User: This site on ribosomal-protein-alanine N-acetyltransferase from Rhizobiaceae mixes aromatic and aliphatic side chains with charges of both signs. How can a nanobody cover the greasy parts while satisfying the polar groups beside them?

Target sequence: MAPSKAEFPTLVTERLRLREASMDDRDDFHALISIPEVTRFSNWVDAPKMAQIERSLRWMIKIFPKGTGCSWIIEDRVSGQLLGAIRFNSFDKHARCAELGYELHPSAWGKGLMSEAARAIVQCGFDVFSLNRIEAWTLPGNTASDRVLEKAGFQYEGTLRQKA

Starting nanobody: QVQLQESGGGLVQPGGSLRLSCIASGRIDNINAMGWFRQVPGKERTFVSGIDWDEGETYYVNSVKGRFTISRDRAKNTVYLQMNSLKPEDTAVYYCAASYNFLQMRYWGQGTQVTVSS

This is the structural model for those sequences.
């Protein structure tokens, strides 16, 4: 009996292709994550080294066949340019709930592209992954991310606490 | 949904050693990155060391390589930071952190003070 393997749910929208990550993405993803505005609301150090990028890409690739999440590279549909990533970071299988995360290149901001991507993966989460609920978490003061989530149909439930 | 509890900080003389522990509890089955950060008053929190939970690969900032060792005990859901050859510049509040990957740390402990007196 061959191992069960679900086909990766590649999605196409008006302007975007949402596809599986590969290690060929390392240079473009490294460039994206090295932009301070992209990581401004995380407590990371300066630009990550390539080894950290490669580990993160391997994680992004691994979570779908492992059944613990799903990560998409966001491409411009015409040019094939890597614009970002969007993902279900985890599945809570008992509650049928997932946590959404994303990054977008600043050149793509203010054009409705992340909301477009978010709507597509939210629909996929309900249709393909049989989720009841999709949650997102943003740091205090990240109003651009909050607006993206609102346009994708999320209700704001508050900033997650960080215990001091 | 993940709680992190740190211990092991304290006061030590230069050249001394401390061992920090961080126990993770709650919904931890998707956690794949754990590590340590530190913060000096008036400065931003900076990365110290991390470990890939599933594969065990370790990562260090250059200033601590050869002196600090991160390890994990998967049965106890605990990460350790063995800190040897401590220097005054290692004085900081040390935070345990955990997440799904190393790109964004999602969960943080409350911090434990490490003071290396000169």
């Amino acid at each position: 009996m061959a191992p069960s393997k679900a086909e990766f749910p590649t999605l196409v929208t008006e302007r975007l292709r949402l596809r599986e990550a590969s290690m060929d993405d390392r240079d473009d993803f490294h460039a994206l994550i090295s932009i301070p505005e992209v990581t401004r609301f995380s407590n990371w150090v300066d630009a990550p080294k390539m080894a950290q990028i490669e580990r993160s890409l391997r994680w992004m690739i691994k979570i779908f066949p492992k059944g613990t999440g799903c990560s998409w590279i966001i491409e411009d549909r015409v040019s094939g340019q890597l614009l970002g990533a969007i993902r279900f970071n985890s599945f809570d299988k008992h509650a049928r709930c997932a946590e959404l995360g994303y990054e977008l290149h600043p050149s793509a901001w203010g054009k409705g592209l992340m909301s477009e991507a978010a709507r597509a993966i939210v629909q996929c989460g309900f249709d393909v992954f049989s989720l009841n609920r999709i949650e997102a978490w943003t740091l205090p003061g990240n109003t651009a991310s909050d607006r993206v989530l609102e346009k994708a149909g999320f209700q704001y439930e508050g900033t997650l606490r960080q215990k001091a | 949904q993940v709680q992190l509890q740190e211990s092991g900080g304290g006061l030590v003389q230069p050249g001394g050693s401390l061992r920090l522990s961080c126990i993770a509890s709650g919904r931890i089955d998707n956690i794949n990155a754990m590590g340590w950060f530190r913060q000096v008053p008036g400065k931003e929190r900076t990365f110290v060391s991390g470990i890939d939970w599933d594969e065990g690969e370790t990562y260090y900032v250059n200033s601590v390589k050869g002196r600090f060792t991160i390890s994990r005990d998967r049965a106890k859901n605990t990460v350790y930071l063995q800190m040897n050859s401590l220097k005054p510049e290692d004085t900081a509040v040390y935070y345990c952190a955990a997440s799904y990957n190393f790109l964004q740390m999602r969960y943080w402990g409350q911090g434990t003070q490490v003071t290396v007196s000169s």

Model: The starting binder relies mostly on its CDR3 loop: Y100 lies against target W59, F102 and M105 against target W44, and L103 against target F29 and I33. Salt bridges add to these, including binder R106 with target E99. All structures and binding effects here are computed estimates, untested by experiment. Residues are numbered sequentially along each chain, without an antibody numbering scheme.

User: What comes of changing the binder by D54E, Y59F and L103Y?

Model: The modelled interaction gets stronger, and this becomes the running best. Binder Y103 keeps leucine's contacts with target F29 and I33, adds T39, and trades a backbone hydrogen bond to target W44 for a hydrogen bond to target E103. Tyrosine plausibly suits a greasy patch bordered by a carboxylate. Next door, binder Q104 gains hydrogen bonds to target R87, E103 and the Y102 backbone.

In CDR2, E54 pairs with target R55 instead of K62 and K66, while binder E57 loses that partner. Binder F59 still rests on target Q52. The changes come together, so none earns sole credit.

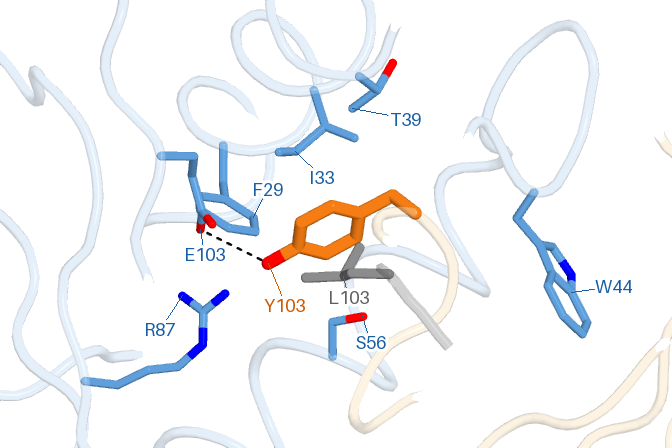
Binder change L103Y near target F29, I33, T39 and E103, with the old side chain gray, the new one orange and target residues blue. Each close-up shows one of several predicted models, with close polar atoms joined by dashes; a bond that most other predictions lack is treated as absent in the text.

User: What about M34I, G35E and F102I?

Model: This design is predicted to bind far worse, and the running best stands. Beforehand, binder F102 contacts target W44 and R55, while M34 and G35 in CDR1 only graze target W44. The variant cannot be placed reliably, so its contacts are unknown. Glutamate may not fit where glycine sat, but that is conjecture.

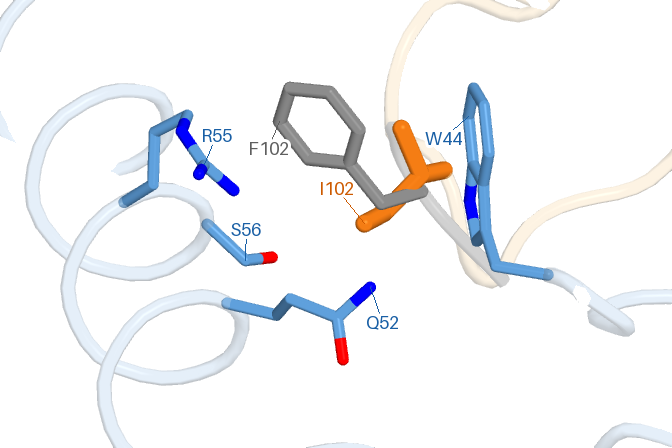
Binder change F102I with target W44, Q52, R55 and S56.

User: And A33V alone?

Model: Predicted binding stays about the same, so alanine is kept. This CDR1 alanine touches target W44, whereas valine makes no consistent target contact. The extra bulk appears to offer nothing.

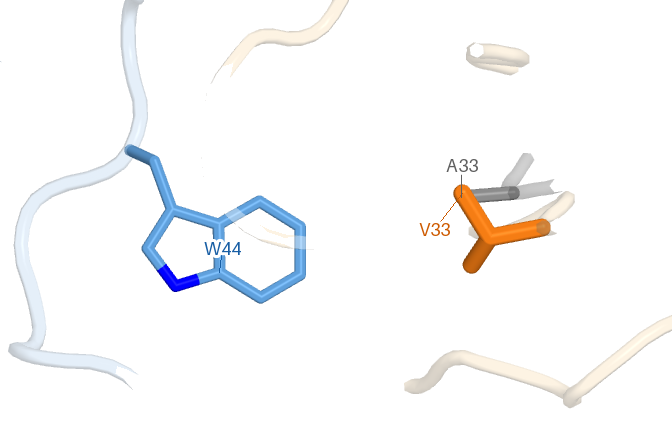
Binder change A33V beside target W44.

User: How do G35D, Y103V and R106L fare?

Model: The result is expected to be a much weaker binder and is dropped. No dependable binding geometry emerges. Valine lacks the ring and hydroxyl that binder Y103 presents to target F29, I33 and E103, and leucine cannot reproduce the salt bridge from binder R106 to target E99. An acid also replaces binder G35 again, so there are several possible causes.

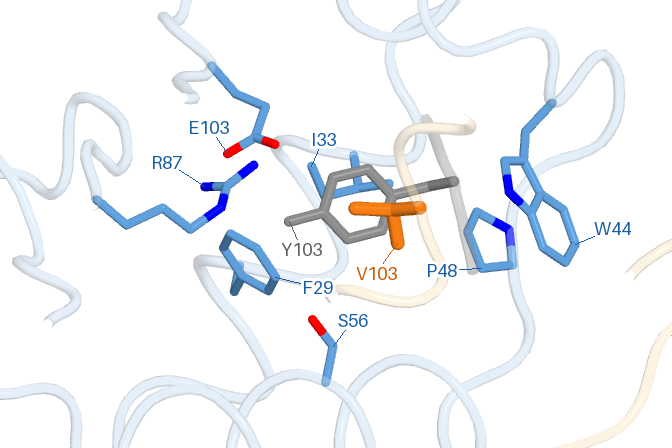
Binder change Y103V with target F29, I33, W44 and E103.

User: What happens with R27Q, S99G and M105I?

Model: The design is predicted to bind better, and all three changes carry forward. In CDR3, I105 keeps methionine's contact with target W44 and also nestles against S42, with a hydrogen bond between the two backbones. Binder G99 brushes target W44, where serine had no lasting contact. In CDR1, Q27 gives up a salt bridge to target D92 but stays against it.

Elsewhere, binder N30 gains a backbone hydrogen bond to target W59, and binder Y100 loses its hold on target E99. A flexible glycine and a branched isoleucine may help the loop settle, though this step cannot separate the effects.

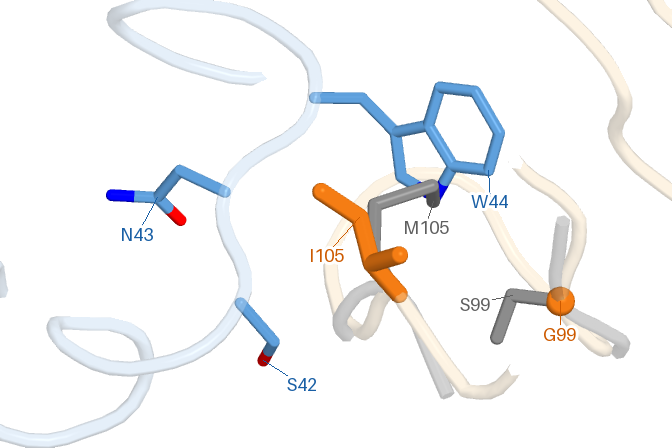
Binder changes M105I and S99G with target S42, N43 and W44.

User: What do Q27V, Y100M and I105L do?

Model: They make the modelled interaction much weaker and are not kept. Binder V27 still meets target D92. Binder M100 retains target W59 and N89 but loses S90, while binder L105 retains target W44 but loses both the packing and the backbone bond at S42. Side-chain shape may therefore matter here beyond simple hydrophobicity.

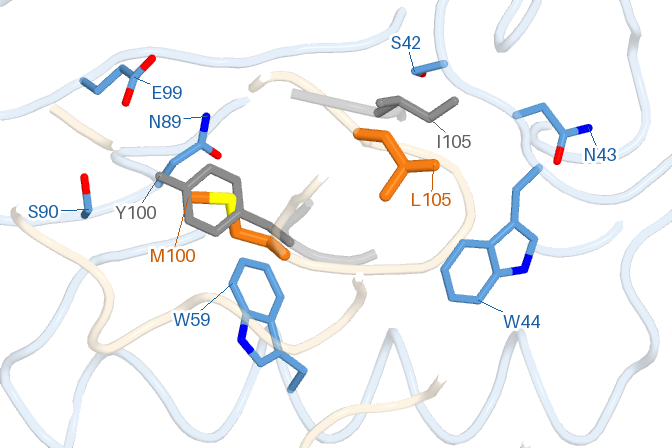
Binder changes Y100M and I105L with target S42, W44, W59, N89 and S90.

User: And N101L alone?

Model: This is expected to be a stronger binder, and it becomes the running best. Binder N101, in CDR3, offered a backbone hydrogen bond to target W44. Leucine instead fits against target S56, W59 and R87, probably burying nonpolar surface that asparagine covers poorly.

The gain belongs to this single change, although some may be indirect. Binder Y100 gains a hydrogen bond to target S90, binder E57 a salt bridge to target K49, and binder F102 a contact with target V45, which framework residue F47 releases.

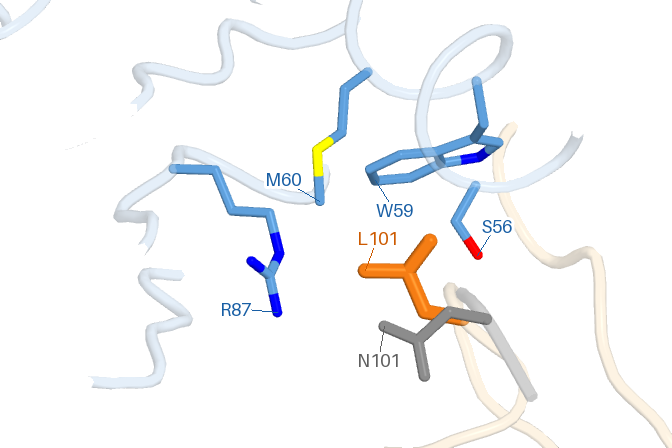
Binder change N101L with target S56, W59, M60 and R87.

User: How about N32D?

Model: Predicted binding is far worse, so asparagine stays. This CDR1 residue barely reaches the target in either form, skimming target W59 before and R55 after. However, the binder shifts: its Q27 leaves target D92, and its N30 loses hydrogen bonds to target W59 and T68, while its F102 moves onto target F29, I33 and S56. The new charge may favor a different placement, but the residue's own contacts do not explain the loss.

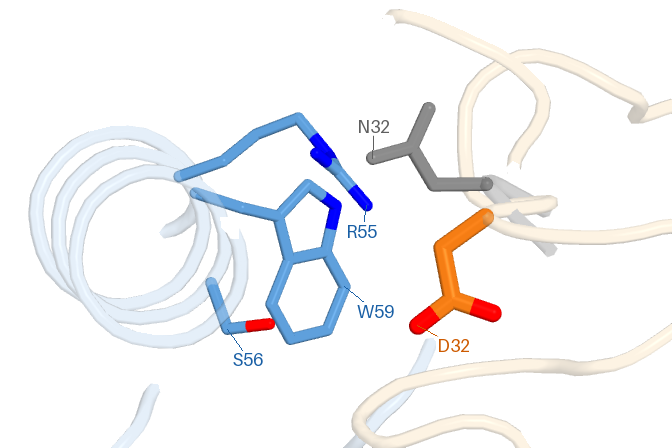
Binder change N32D with target R55, S56 and W59.

User: What follows from D52S, L101Y and Y103F?

Model: The modelled interaction weakens sharply, leaving the running best unchanged. In CDR2, S52 loses aspartate's salt bridge to target R55. Binder F103 still touches target F29 and I33 but has no hydroxyl for target E103. Binder Y101 now hydrogen-bonds to target E103 and R87 and reaches M60. Those new contacts apparently fail to offset the losses.

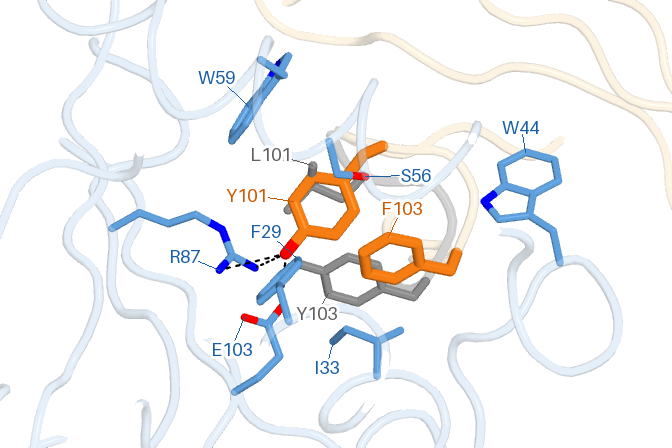
Binder changes Y103F and L101Y with target F29, I33, W59, R87 and E103.

User: And F59N, Y103P and Y107E?

Model: A much weaker binder is expected, and the changes are discarded. The prediction gives no trustworthy arrangement to inspect. In the running best, binder F59 rests on target Q52, binder Y103 covers target F29 and I33, and binder Y107 hydrogen-bonds to target E99. All three rings are removed. Proline could also distort CDR3, and glutamate could repel target E99.

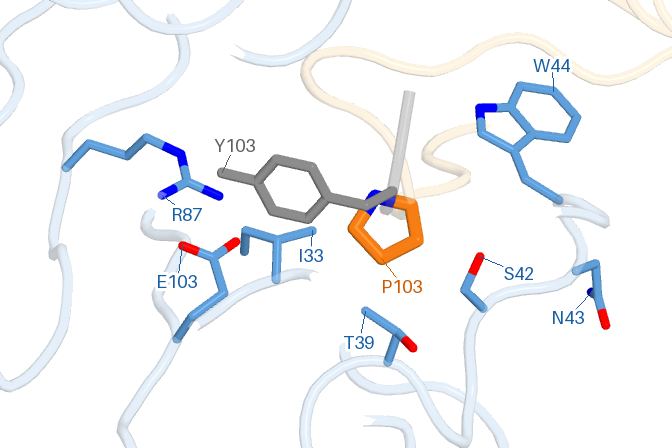
Binder change Y103P with target I33, T39, S42 and E103.

User: What about F59Y, Y103L and Q104S?

Model: This combination is predicted to bind far worse and is set aside. Binder Y59 adds a hydrogen bond to target Q52. Binder L103 keeps target F29 but exchanges I33, T39 and E103 for W59 and R87. Binder S104 makes a backbone hydrogen bond to target W44 in place of glutamine's bonds to target R87, E103 and Y102. Dismantling that polar network is a plausible cost.

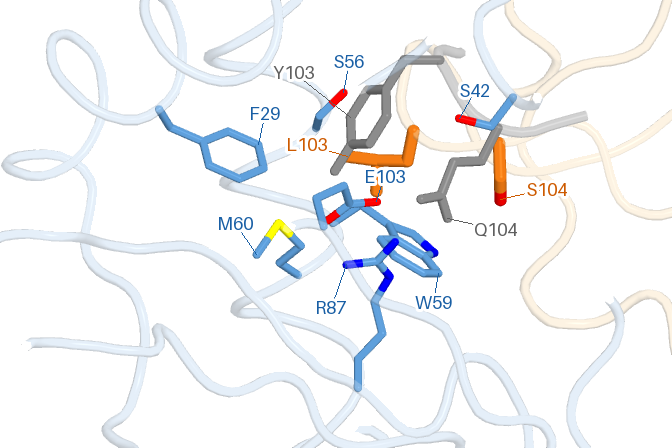
Binder changes Y103L and Q104S with target F29, S42, W59, R87 and E103.

User: How does the step with Y100S, F102L and Y107N turn out?

Model: The modelled interaction gets much weaker, so none is retained. Binder S100 still touches target W59 and N89 but loses S90. Binder F102 spanned target V45, P48, Q52 and I53, of which leucine keeps only Q52, adding a backbone bond to target W44. Binder N107 loses the hydrogen bond to target E99. The smaller side chains seem unable to match the reach of the rings.

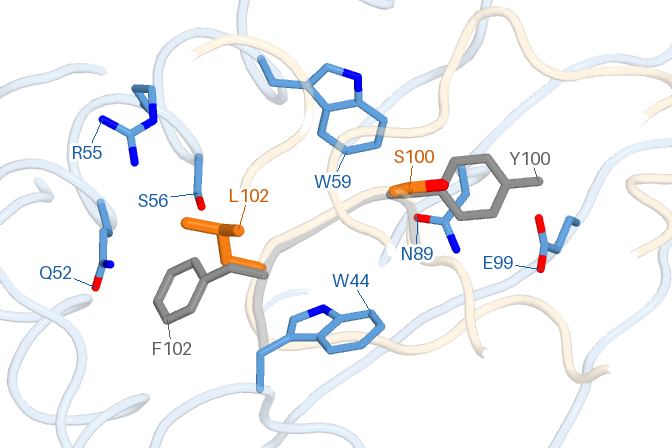
Binder changes F102L and Y100S with target W44, Q52, W59 and N89.

User: What do D52S, Y103N and R106E give?

Model: They give a design predicted to bind much worse, and the running best holds. Binder S52 again forfeits the salt bridge to target R55. Binder N103 leaves target F29, I33, T39 and E103 for P48. Binder E106 puts a negative charge beside target E99, probably turning attraction into repulsion. Any of these could contribute.

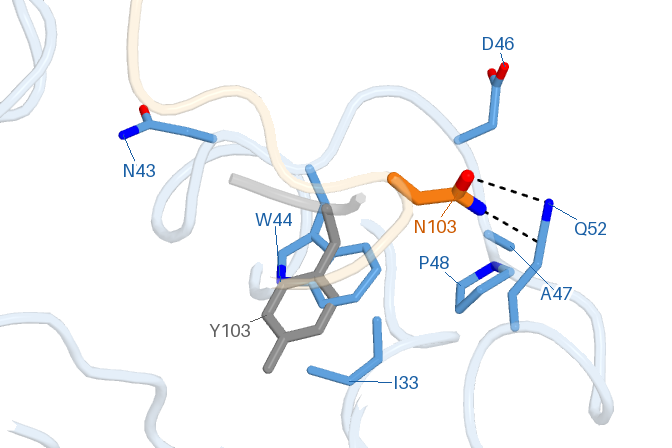
Binder change Y103N with target I33, W44, P48 and Q52.

User: And Y103H alone?

Model: It is expected to be a weaker binder, so tyrosine stays. Histidine preserves the contacts with target F29, I33 and T39 and the backbone bond to S42, but neither touches nor hydrogen-bonds to target E103. This suggests that tyrosine's reach to the carboxylate matters, although the salt bridge from binder E57 to target K49 also disappears.

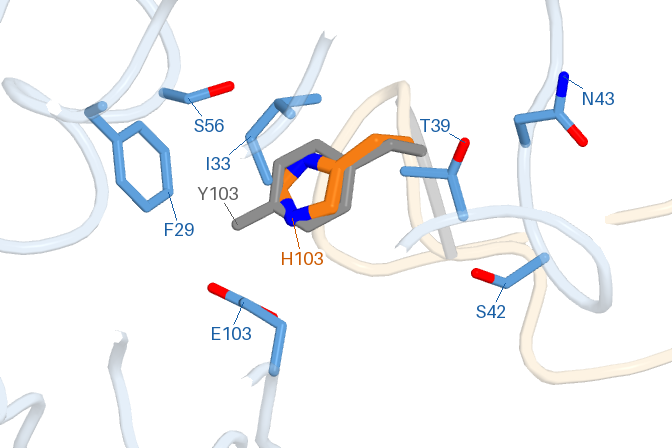
Binder change Y103H with target F29, I33, T39, S42 and E103.

User: What does L101W do?

Model: It greatly weakens the modelled interaction, and leucine is kept. Tryptophan retains target S56, W59 and R87 and adds F29 and M60. Meanwhile, binder F102 loses target P48 and I53, and binder Y103 loses its hydrogen bond to target E103. The large ring probably wins its contacts by displacing its neighbors.

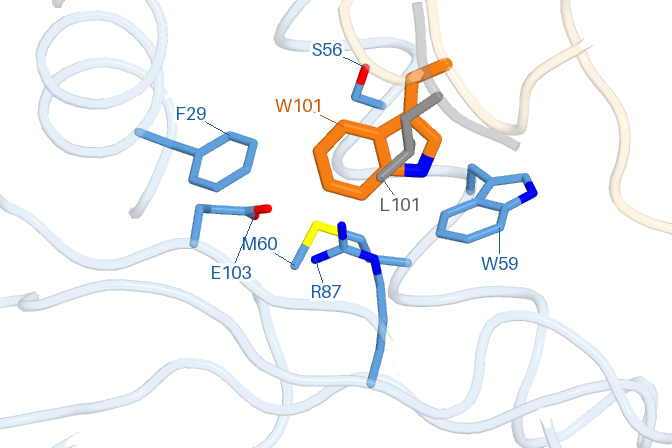
Binder change L101W with target F29, S56, W59, M60, R87 and E103.

User: Which design is best overall?

Model: The one carrying R27Q, D54E, Y59F, S99G, N101L, L103Y and M105I. It is predicted to bind far better than the start, with a confidently modelled interface.

Final nanobody: QVQLQESGGGLVQPGGSLRLSCIASGQIDNINAMGWFRQVPGKERTFVSGIDWEEGETFYVNSVKGRFTISRDRAKNTVYLQMNSLKPEDTAVYYCAAGYLFYQIRYWGQGTQVTVSS

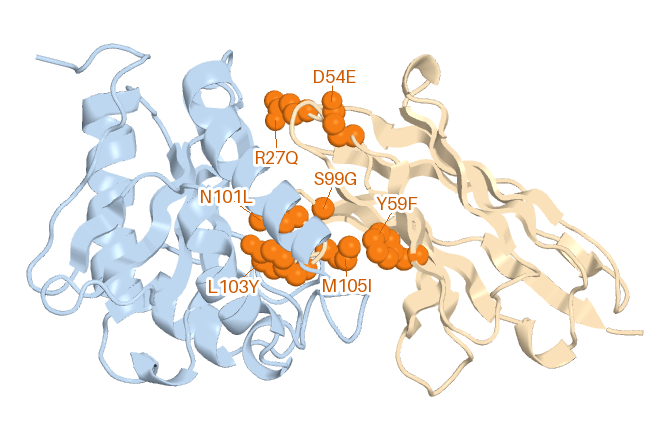
The whole final complex, with the target pale blue, the binder pale orange and side chains that differ from the start as orange spheres.

User: So what does this target want from a binder?

Model: The predictions favor a CDR3 that combines well-fitted nonpolar surface with partners for nearby charges. The clearest evidence is at binder 101, where leucine against target W59 outperforms both asparagine and tryptophan, and at binder 103, where tyrosine covers target F29 and I33 while reaching target E103.

Evidence from grouped changes is less certain. It favors aromatic binder residues Y100, F102 and Y107, binder Q104 for hydrogen bonds to target R87 and E103, and binder I105 against target S42 and W44. It also favors opposite charges, with binder D52 facing target R55 and binder R106 facing target E99.

The predictions argue against aspartate at binder 32, an oversized residue at 101 and a shorter one at 103, and more tentatively against acids at binder 35 or 106. Extra contacts appear to help only when the neighboring residues keep their key interactions.